# Nanobody variants against a Bacteroidales acyltransferase

The target is an acyltransferase from Bacteroidales.

Target sequence: MIRKYWQYIKCTLLYHFSKDILIGKGTKIKWIKYGIKKRSGNKLIFENCCIFHCNFKINGSNNTIVIDKNANIAYCHFSIVGDNNEIHISGTTGIMTITLRGKGCSVQTGEKTSIESCYMVCMGENNSINIGDDCMFSGNIEIWNSDTHLITDLMGNGINPSQPIVIGNHVWLGKNVKVLKGTTIGDGAIAGMDSVITKNIPLNSIAAGNPAKVVKTGTNWTKGFINI

Starting nanobody sequence: EVQLQESGGGLVQAGGSLRLSCAASGRTSSIYIMGWFRQAPGKEREFVAEIFWSDGSTYYADSVKGRFTISRDNAKNTVYLQMNSLKPEDTAVYYCAALAFSFRNRIYWGQGTQVTVSS

Computed backbone of the complex, before any changes:
Amino acid sequence: MIRKYWQYIKCTLLYHFSKDILIGKGTKIKWIKYGIKKRSGNKLIFENCCIFHCNFKINGSNNTIVIDKNANIAYCHFSIVGDNNEIHISGTTGIMTITLRGKGCSVQTGEKTSIESCYMVCMGENNSINIGDDCMFSGNIEIWNSDTHLITDLMGNGINPSQPIVIGNHVWLGKNVKVLKGTTIGDGAIAGMDSVITKNIPLNSIAAGNPAKVVKTGTNWTKGFINI
Amino acid sequence: EVQLQESGGGLVQAGGSLRLSCAASGRTSSIYIMGWFRQAPGKEREFVAEIFWSDGSTYYADSVKGRFTISRDNAKNTVYLQMNSLKPEDTAVYYCAALAFSFRNRIYWGQGTQVTVSS
Repeated sequence: MIRKYWQYIKCTLLYHFSKDILIGKGTKIKWIKYGIKKRSGNKLIFENCCIFHCNFKINGSNNTIVIDKNANIAYCHFSIVGDNNEIHISGTTGIMTITLRGKGCSVQTGEKTSIESCYMVCMGENNSINIGDDCMFSGNIEIWNSDTHLITDLMGNGINPSQPIVIGNHVWLGKNVKVLKGTTIGDGAIAGMDSVITKNIPLNSIAAGNPAKVVKTGTNWTKGFINI
Repeated sequence: EVQLQESGGGLVQAGGSLRLSCAASGRTSSIYIMGWFRQAPGKEREFVAEIFWSDGSTYYADSVKGRFTISRDNAKNTVYLQMNSLKPEDTAVYYCAALAFSFRNRIYWGQGTQVTVSS
């Protein structure tokens, strides 16, 4: 089902838009599209949030997309293919695409996390992309827990399974950063512009390059602009 | 949701060794980093060592490299800090920390254990 809204919707109590769509008190919506497989346990849940020009697509069973309280999202596209998957969004986003193909997979972003633009691929079984609170992602970020296609050794054994990604709290990703499967980025870390993250980044450290390497430790960052 | 129990602190002569332990309980399946921090009297809490739960990779503060070793026992959800060649400057309260992913990422702290290095 496709809908377009040119006016704000403000809900004063829980509203069942359909059996599969729940709109919580205080939610504001201006323009959504959605196509969800009905009567298959799929849910869209909007909890006192602001949604502007977003698309929601679910093909499969028992999948959930939650836009959490105080989230402010614009020009986002969410696509789930498969069963028992979850997307949970907090914070403020500009252009964001999440493509999830899986069984029991999850993608989440934390409170006060801001994303200028990001493309995410989450695939596999019981796999995940987890992004903590108070992060700052610049533009053209990509986060891929999967190579999407199989690589084998010469014996035919698969060697590149999808692997979860954890991005901690208070992480700053510079413009054009790519985060690849199986990495953990520690709290307070910074990834420099154009970096490709293939290994863990320790707490309160700066990494840069392709492949990225730690270039400085014992650092922190703030959103304030530089005066010096 | 995550509880940390520290042990192994005490009084030791300079040049000696101690081994600290930190057992994690509760919702431990989402821990992604564990580590040790310390705070000397009148100073800020400072990083000592961390270990990534996914692959066991480790990182150390410059002041302890070569003397301290962090390790883990995944089956017991326990991390250890082996402290060798101790110096009076290592005197502090040592805190275990666990960084865990759940609905929201959280840092859990232990109560701290005193390490005193006498000359």

All structures and outcomes here come from computation, not from experiment.

## Valine in place of Asn105

Is valine in place of the binder's Asn105 likely to improve, impair or maintain binding?

It is predicted to impair binding severely. In the parent, meaning the best design so far, this CDR3 residue hydrogen-bonds through its backbone to the target's Asn169. The mutant cannot be placed reliably on the target. Valine's branched side chain may disfavor the loop shape behind that bond.

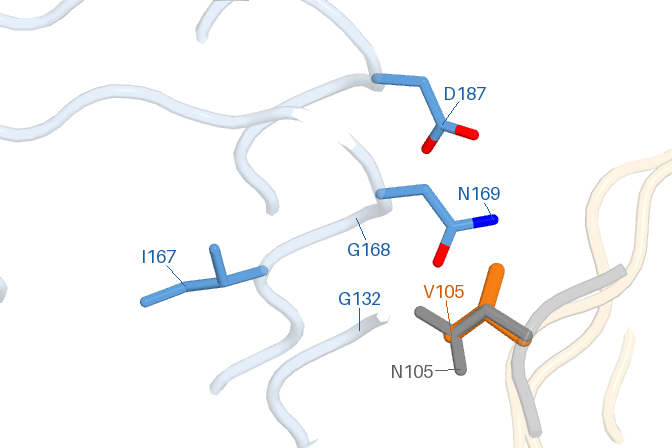
Valine (orange) in place of Asn105 (gray), with the mutant laid onto the parent's pose and target residues, including Gly132, Ile167 and Asn169, in blue. These views use one predicted model apiece and draw its polar contacts as dashes; the text counts only contacts that most of the models share.

## Tyrosine in place of Ser102

Would ordering the mutant with tyrosine in place of Ser102 give me a better binder?

No, it is predicted to be a worse binder. The backbone of Ser102, in CDR3, hydrogen-bonds to the target's Gln108, whereas tyrosine finds no lasting contact. The bulky ring may shift this part of the loop.

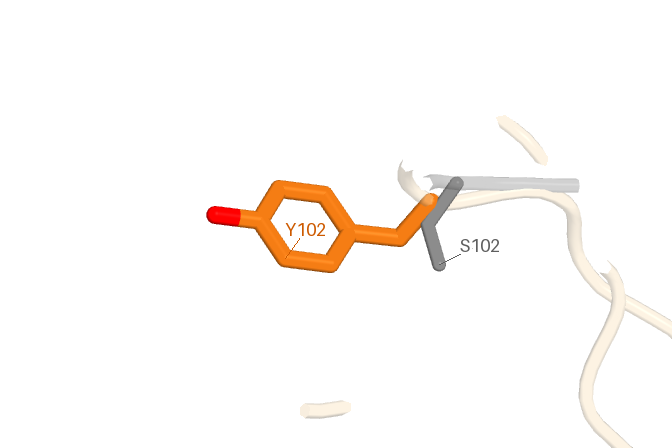
Tyrosine in place of Ser102, with no target residue near enough to draw.

## Arginine in place of Phe103

Arginine in place of Phe103 would impair recognition of the target: true?

Not true; recognition is predicted to improve. Phe103, in CDR3, rests against the target's His88 and makes a backbone hydrogen bond to its Gln108. Arginine gives up that bond but still lies against His88, hydrogen-bonds to it and forms a salt bridge with the target's Asp68. A long, positively charged side chain seems to suit this polar patch. This mutant becomes the parent.

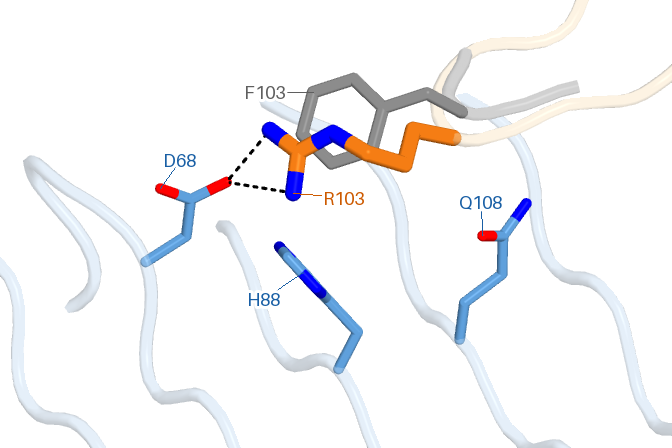
Arginine in place of Phe103, with the target's Asp68, His88 and Gln108.

## Lysine in place of Asn105

What consequence does lysine in place of Asn105 have for binding?

Predicted binding becomes weaker. In this parent, Asn105 touches the target's Gly132 and hydrogen-bonds to its Ile167 backbone, besides bonding to Asn169. Lysine holds no stable contact, perhaps because it is too long for the site. The binder's Ser102 also loses its bond to Gln108. New contacts from the binder's Phe101 and Arg106 to the target's Ile131 and Asn169, respectively, do not compensate.

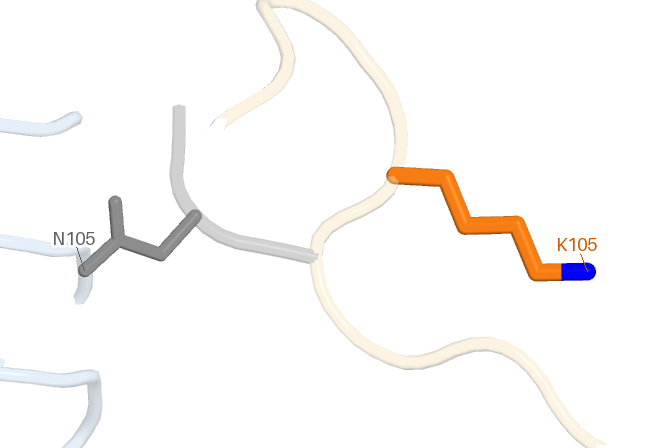
Lysine in place of Asn105, with the parent laid onto the mutant's pose and no target residue near enough to draw.

## Phenylalanine in place of Tyr32

I'm curious: does phenylalanine in place of Tyr32 leave the target bound more firmly than the parent does?

No, far less firmly, by prediction. Tyr32, in CDR1, lies over the target's Val166, Gly168 and Thr184 and hydrogen-bonds to its Asp187. Phenylalanine lacks only the hydroxyl, yet the mutant has no trustworthy bound arrangement, which suggests that this hydrogen bond is an anchor.

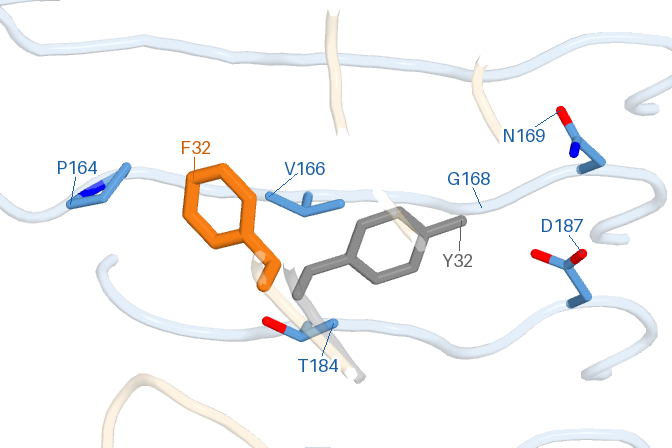
Phenylalanine in place of Tyr32, with the target's Val166, Gly168, Thr184 and Asp187.

## Threonine in place of Ile107

Would you estimate that threonine in place of Ile107 improves, impairs or maintains binding?

It is expected to improve binding. Both residues at this CDR3 position only graze the target's Asp187, so the contacts do not explain the gain. A smaller, polar side chain may be more comfortable near a carboxylate. The change joins Arg103 in the parent.

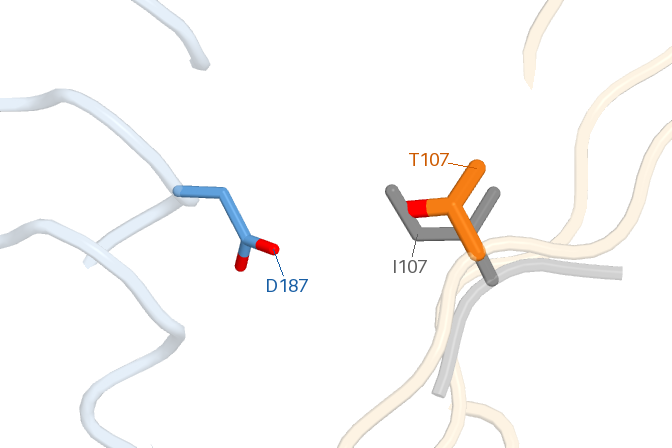
Threonine in place of Ile107, with the target's Asp187.

## Lysine in place of Phe52

Would ordering lysine in place of Phe52 give me a better binder than I have now?

No, the prediction is a much worse binder. Phe52, in CDR2, sits against the target's Thr184, Asn200 and Pro202. With lysine, the binder's position becomes uncertain. A flexible, charged chain probably cannot replace the ring's broad, nonpolar face.

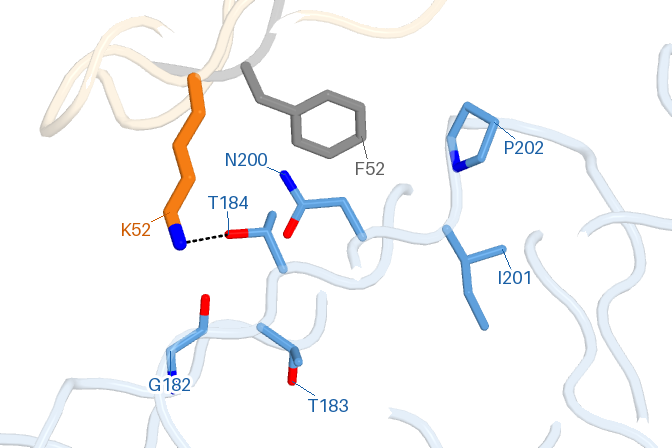
Lysine in place of Phe52, with the target's Thr184, Asn200, Ile201 and Pro202.

## Tyrosine in place of Arg106

Is it true that tyrosine in place of Arg106 would impair recognition?

True, predicted recognition is greatly impaired. Arg106, in CDR3, only brushes the target's Asn169, yet the mutant cannot be modelled on the target with confidence. So slight a contact does not explain the loss; the ring might disturb the loop's shape.

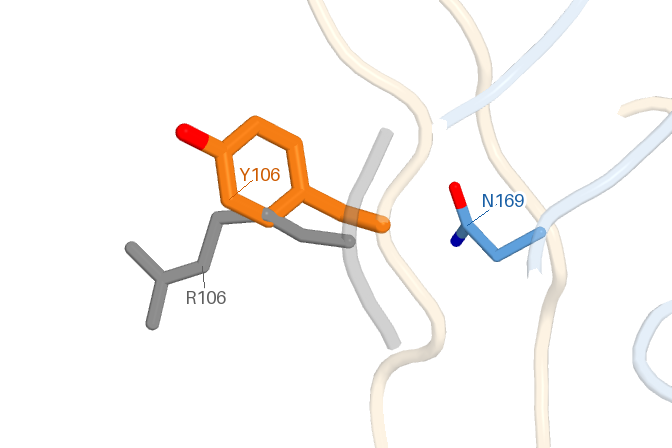
Tyrosine in place of Arg106, with the target's Asn169.

## Asparagine in place of Ile33

What does asparagine in place of Ile33 do to binding?

Computed binding becomes much weaker. Ile33, in CDR1, nestles against the target's Thr184 and Leu203. Asparagine keeps neither contact, probably being too polar for this spot. The binder's Phe37 and Phe47 now reach Leu203, but its Tyr32 loses contact with the target's Gly168 and the bond to Asp187.

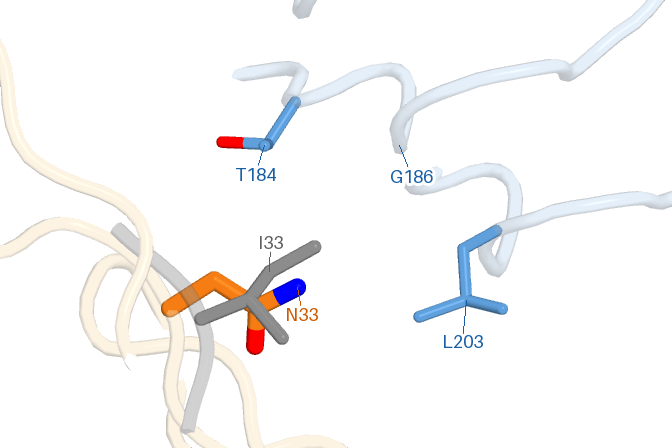
Asparagine in place of Ile33, with the target's Thr184, Gly186 and Leu203.

## Glutamine in place of Arg106

Could you tell me whether glutamine in place of Arg106 leaves the target bound more firmly?

No, it is predicted to be held about as firmly. Glutamine, like arginine, only skims the target's Asn169. The positive charge therefore seems dispensable, at least when the replacement is flexible and polar. The parent keeps Arg106.

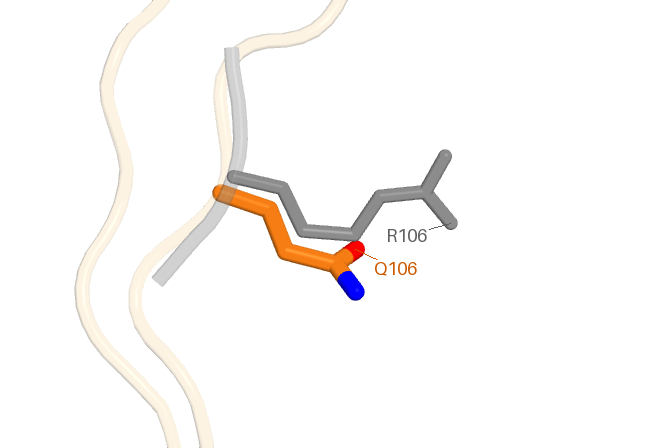
Glutamine in place of Arg106, with no target residue near enough to draw.

## Isoleucine in place of Asn105

By your estimate, does isoleucine in place of Asn105 improve, impair or maintain binding?

It is expected to impair binding. Isoleucine trades the backbone bond to the target's Asn169 for contact with its Asn130 and Ile131. The binder's Phe37 and Phe47 gain the target's Leu203, and Leu99 gains Gly168. However, the binder's Tyr32 lets go of Gly168, Thr184 and Asp187, suggesting a shift that costs more than it brings.

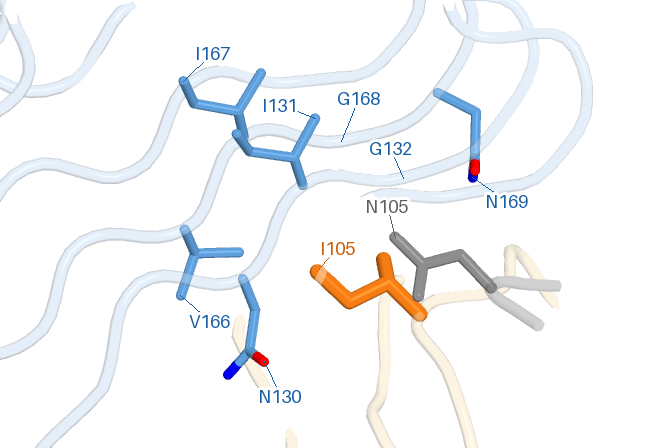
Isoleucine in place of Asn105, with the target's Asn130, Ile131 and Asn169.

## Phenylalanine in place of Leu99

Would I get a better binder by ordering phenylalanine in place of Leu99?

Yes, a better binder is predicted. Both side chains at this CDR3 position lean on the target's Asp187 and Leu203, so no new partner explains the gain. The larger ring may cover the same surface more fully. The change is carried forward with Arg103 and Thr107.

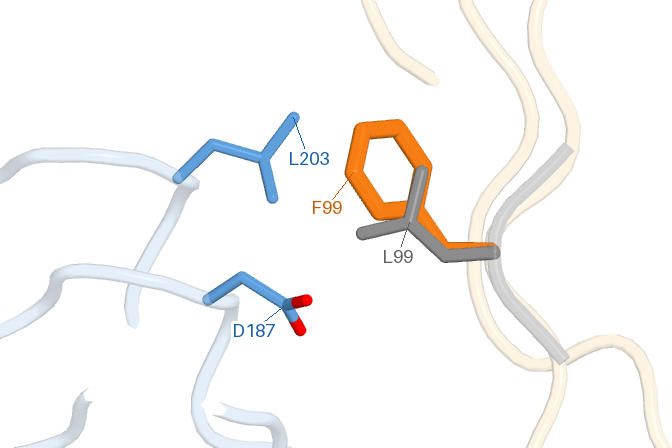
Phenylalanine in place of Leu99, with the target's Asp187 and Leu203.

## Glutamine in place of Tyr32

Glutamine in place of Tyr32 would impair recognition: true or not?

True, and the predicted loss is large. Tyrosine covers the target's Val166, Gly168 and Thr184 while bonding to Asp187, but the mutant settles into no dependable position. Glutamine can hydrogen-bond, yet presumably lacks the ring's reach and flat surface. Together with the phenylalanine mutant, this suggests that both ring and hydroxyl matter.

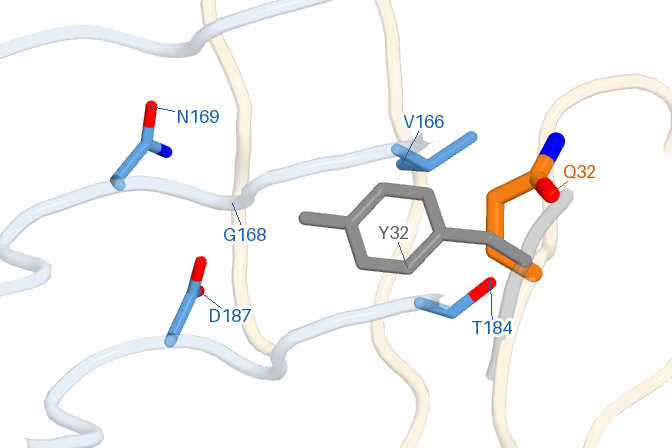
Glutamine in place of Tyr32, with the target's Val166, Gly168, Thr184 and Asp187.

## Tyrosine in place of Asn105

How does tyrosine in place of Asn105 affect binding?

Modelled binding becomes weaker. Tyrosine hydrogen-bonds to the backbone of the target's Asn130 and Ile131 and lies against both, along with Gly132, Gly168 and Asn169. The backbone bond to Asn169 is gone, however, as with lysine and isoleucine. Asparagine may support a loop shape that matters more than added contact.

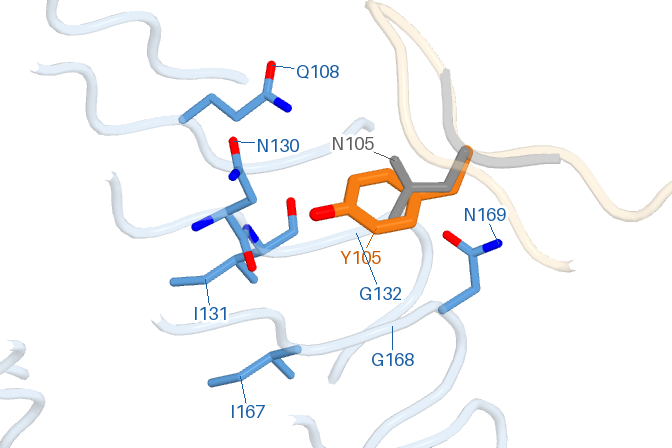
Tyrosine in place of Asn105, with the target's Asn130, Ile131, Gly132, Gly168 and Asn169.

## Phe99, Arg103 and Thr107 together

The best design carries phenylalanine in place of Leu99, arginine in place of Phe103 and threonine in place of Ile107. It is predicted to bind far better than the starting nanobody, and its interface is modelled with confidence.

Final sequence: EVQLQESGGGLVQAGGSLRLSCAASGRTSSIYIMGWFRQAPGKEREFVAEIFWSDGSTYYADSVKGRFTISRDNAKNTVYLQMNSLKPEDTAVYYCAAFAFSRRNRTYWGQGTQVTVSS

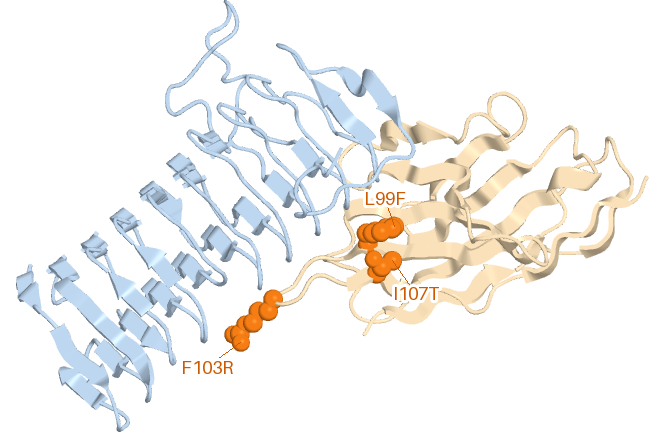
The whole final complex, with the target pale blue, the binder pale orange and the changed side chains as orange spheres.

## What this target wants from a binder

The predictions favor tyrosine at binder position 32, with its ring over the target's Val166, Gly168 and Thr184 and its hydroxyl at Asp187. They also favor nonpolar side chains around the target's Pro202 and Leu203: isoleucine at 33 and phenylalanine at 52 and 99. The binder's Glu50, Asp55, Ser57 and Tyr59 contact the same target loop, though no mutant tests them.

Elsewhere in CDR3, the predictions prefer compact, polar Ser102 and Asn105, whose backbones bond to the target's Gln108 and Asn169, along with threonine at 107. Arginine is favored at 103, although in the final model it only rests against the target's His88, leaving its salt bridge uncertain. Position 106 accepts arginine or glutamine.

The predictions argue against removing the ring or hydroxyl at 32, putting asparagine at 33 or lysine at 52, placing tyrosine at 102 or 106, and replacing Asn105 with a branched, long or aromatic side chain.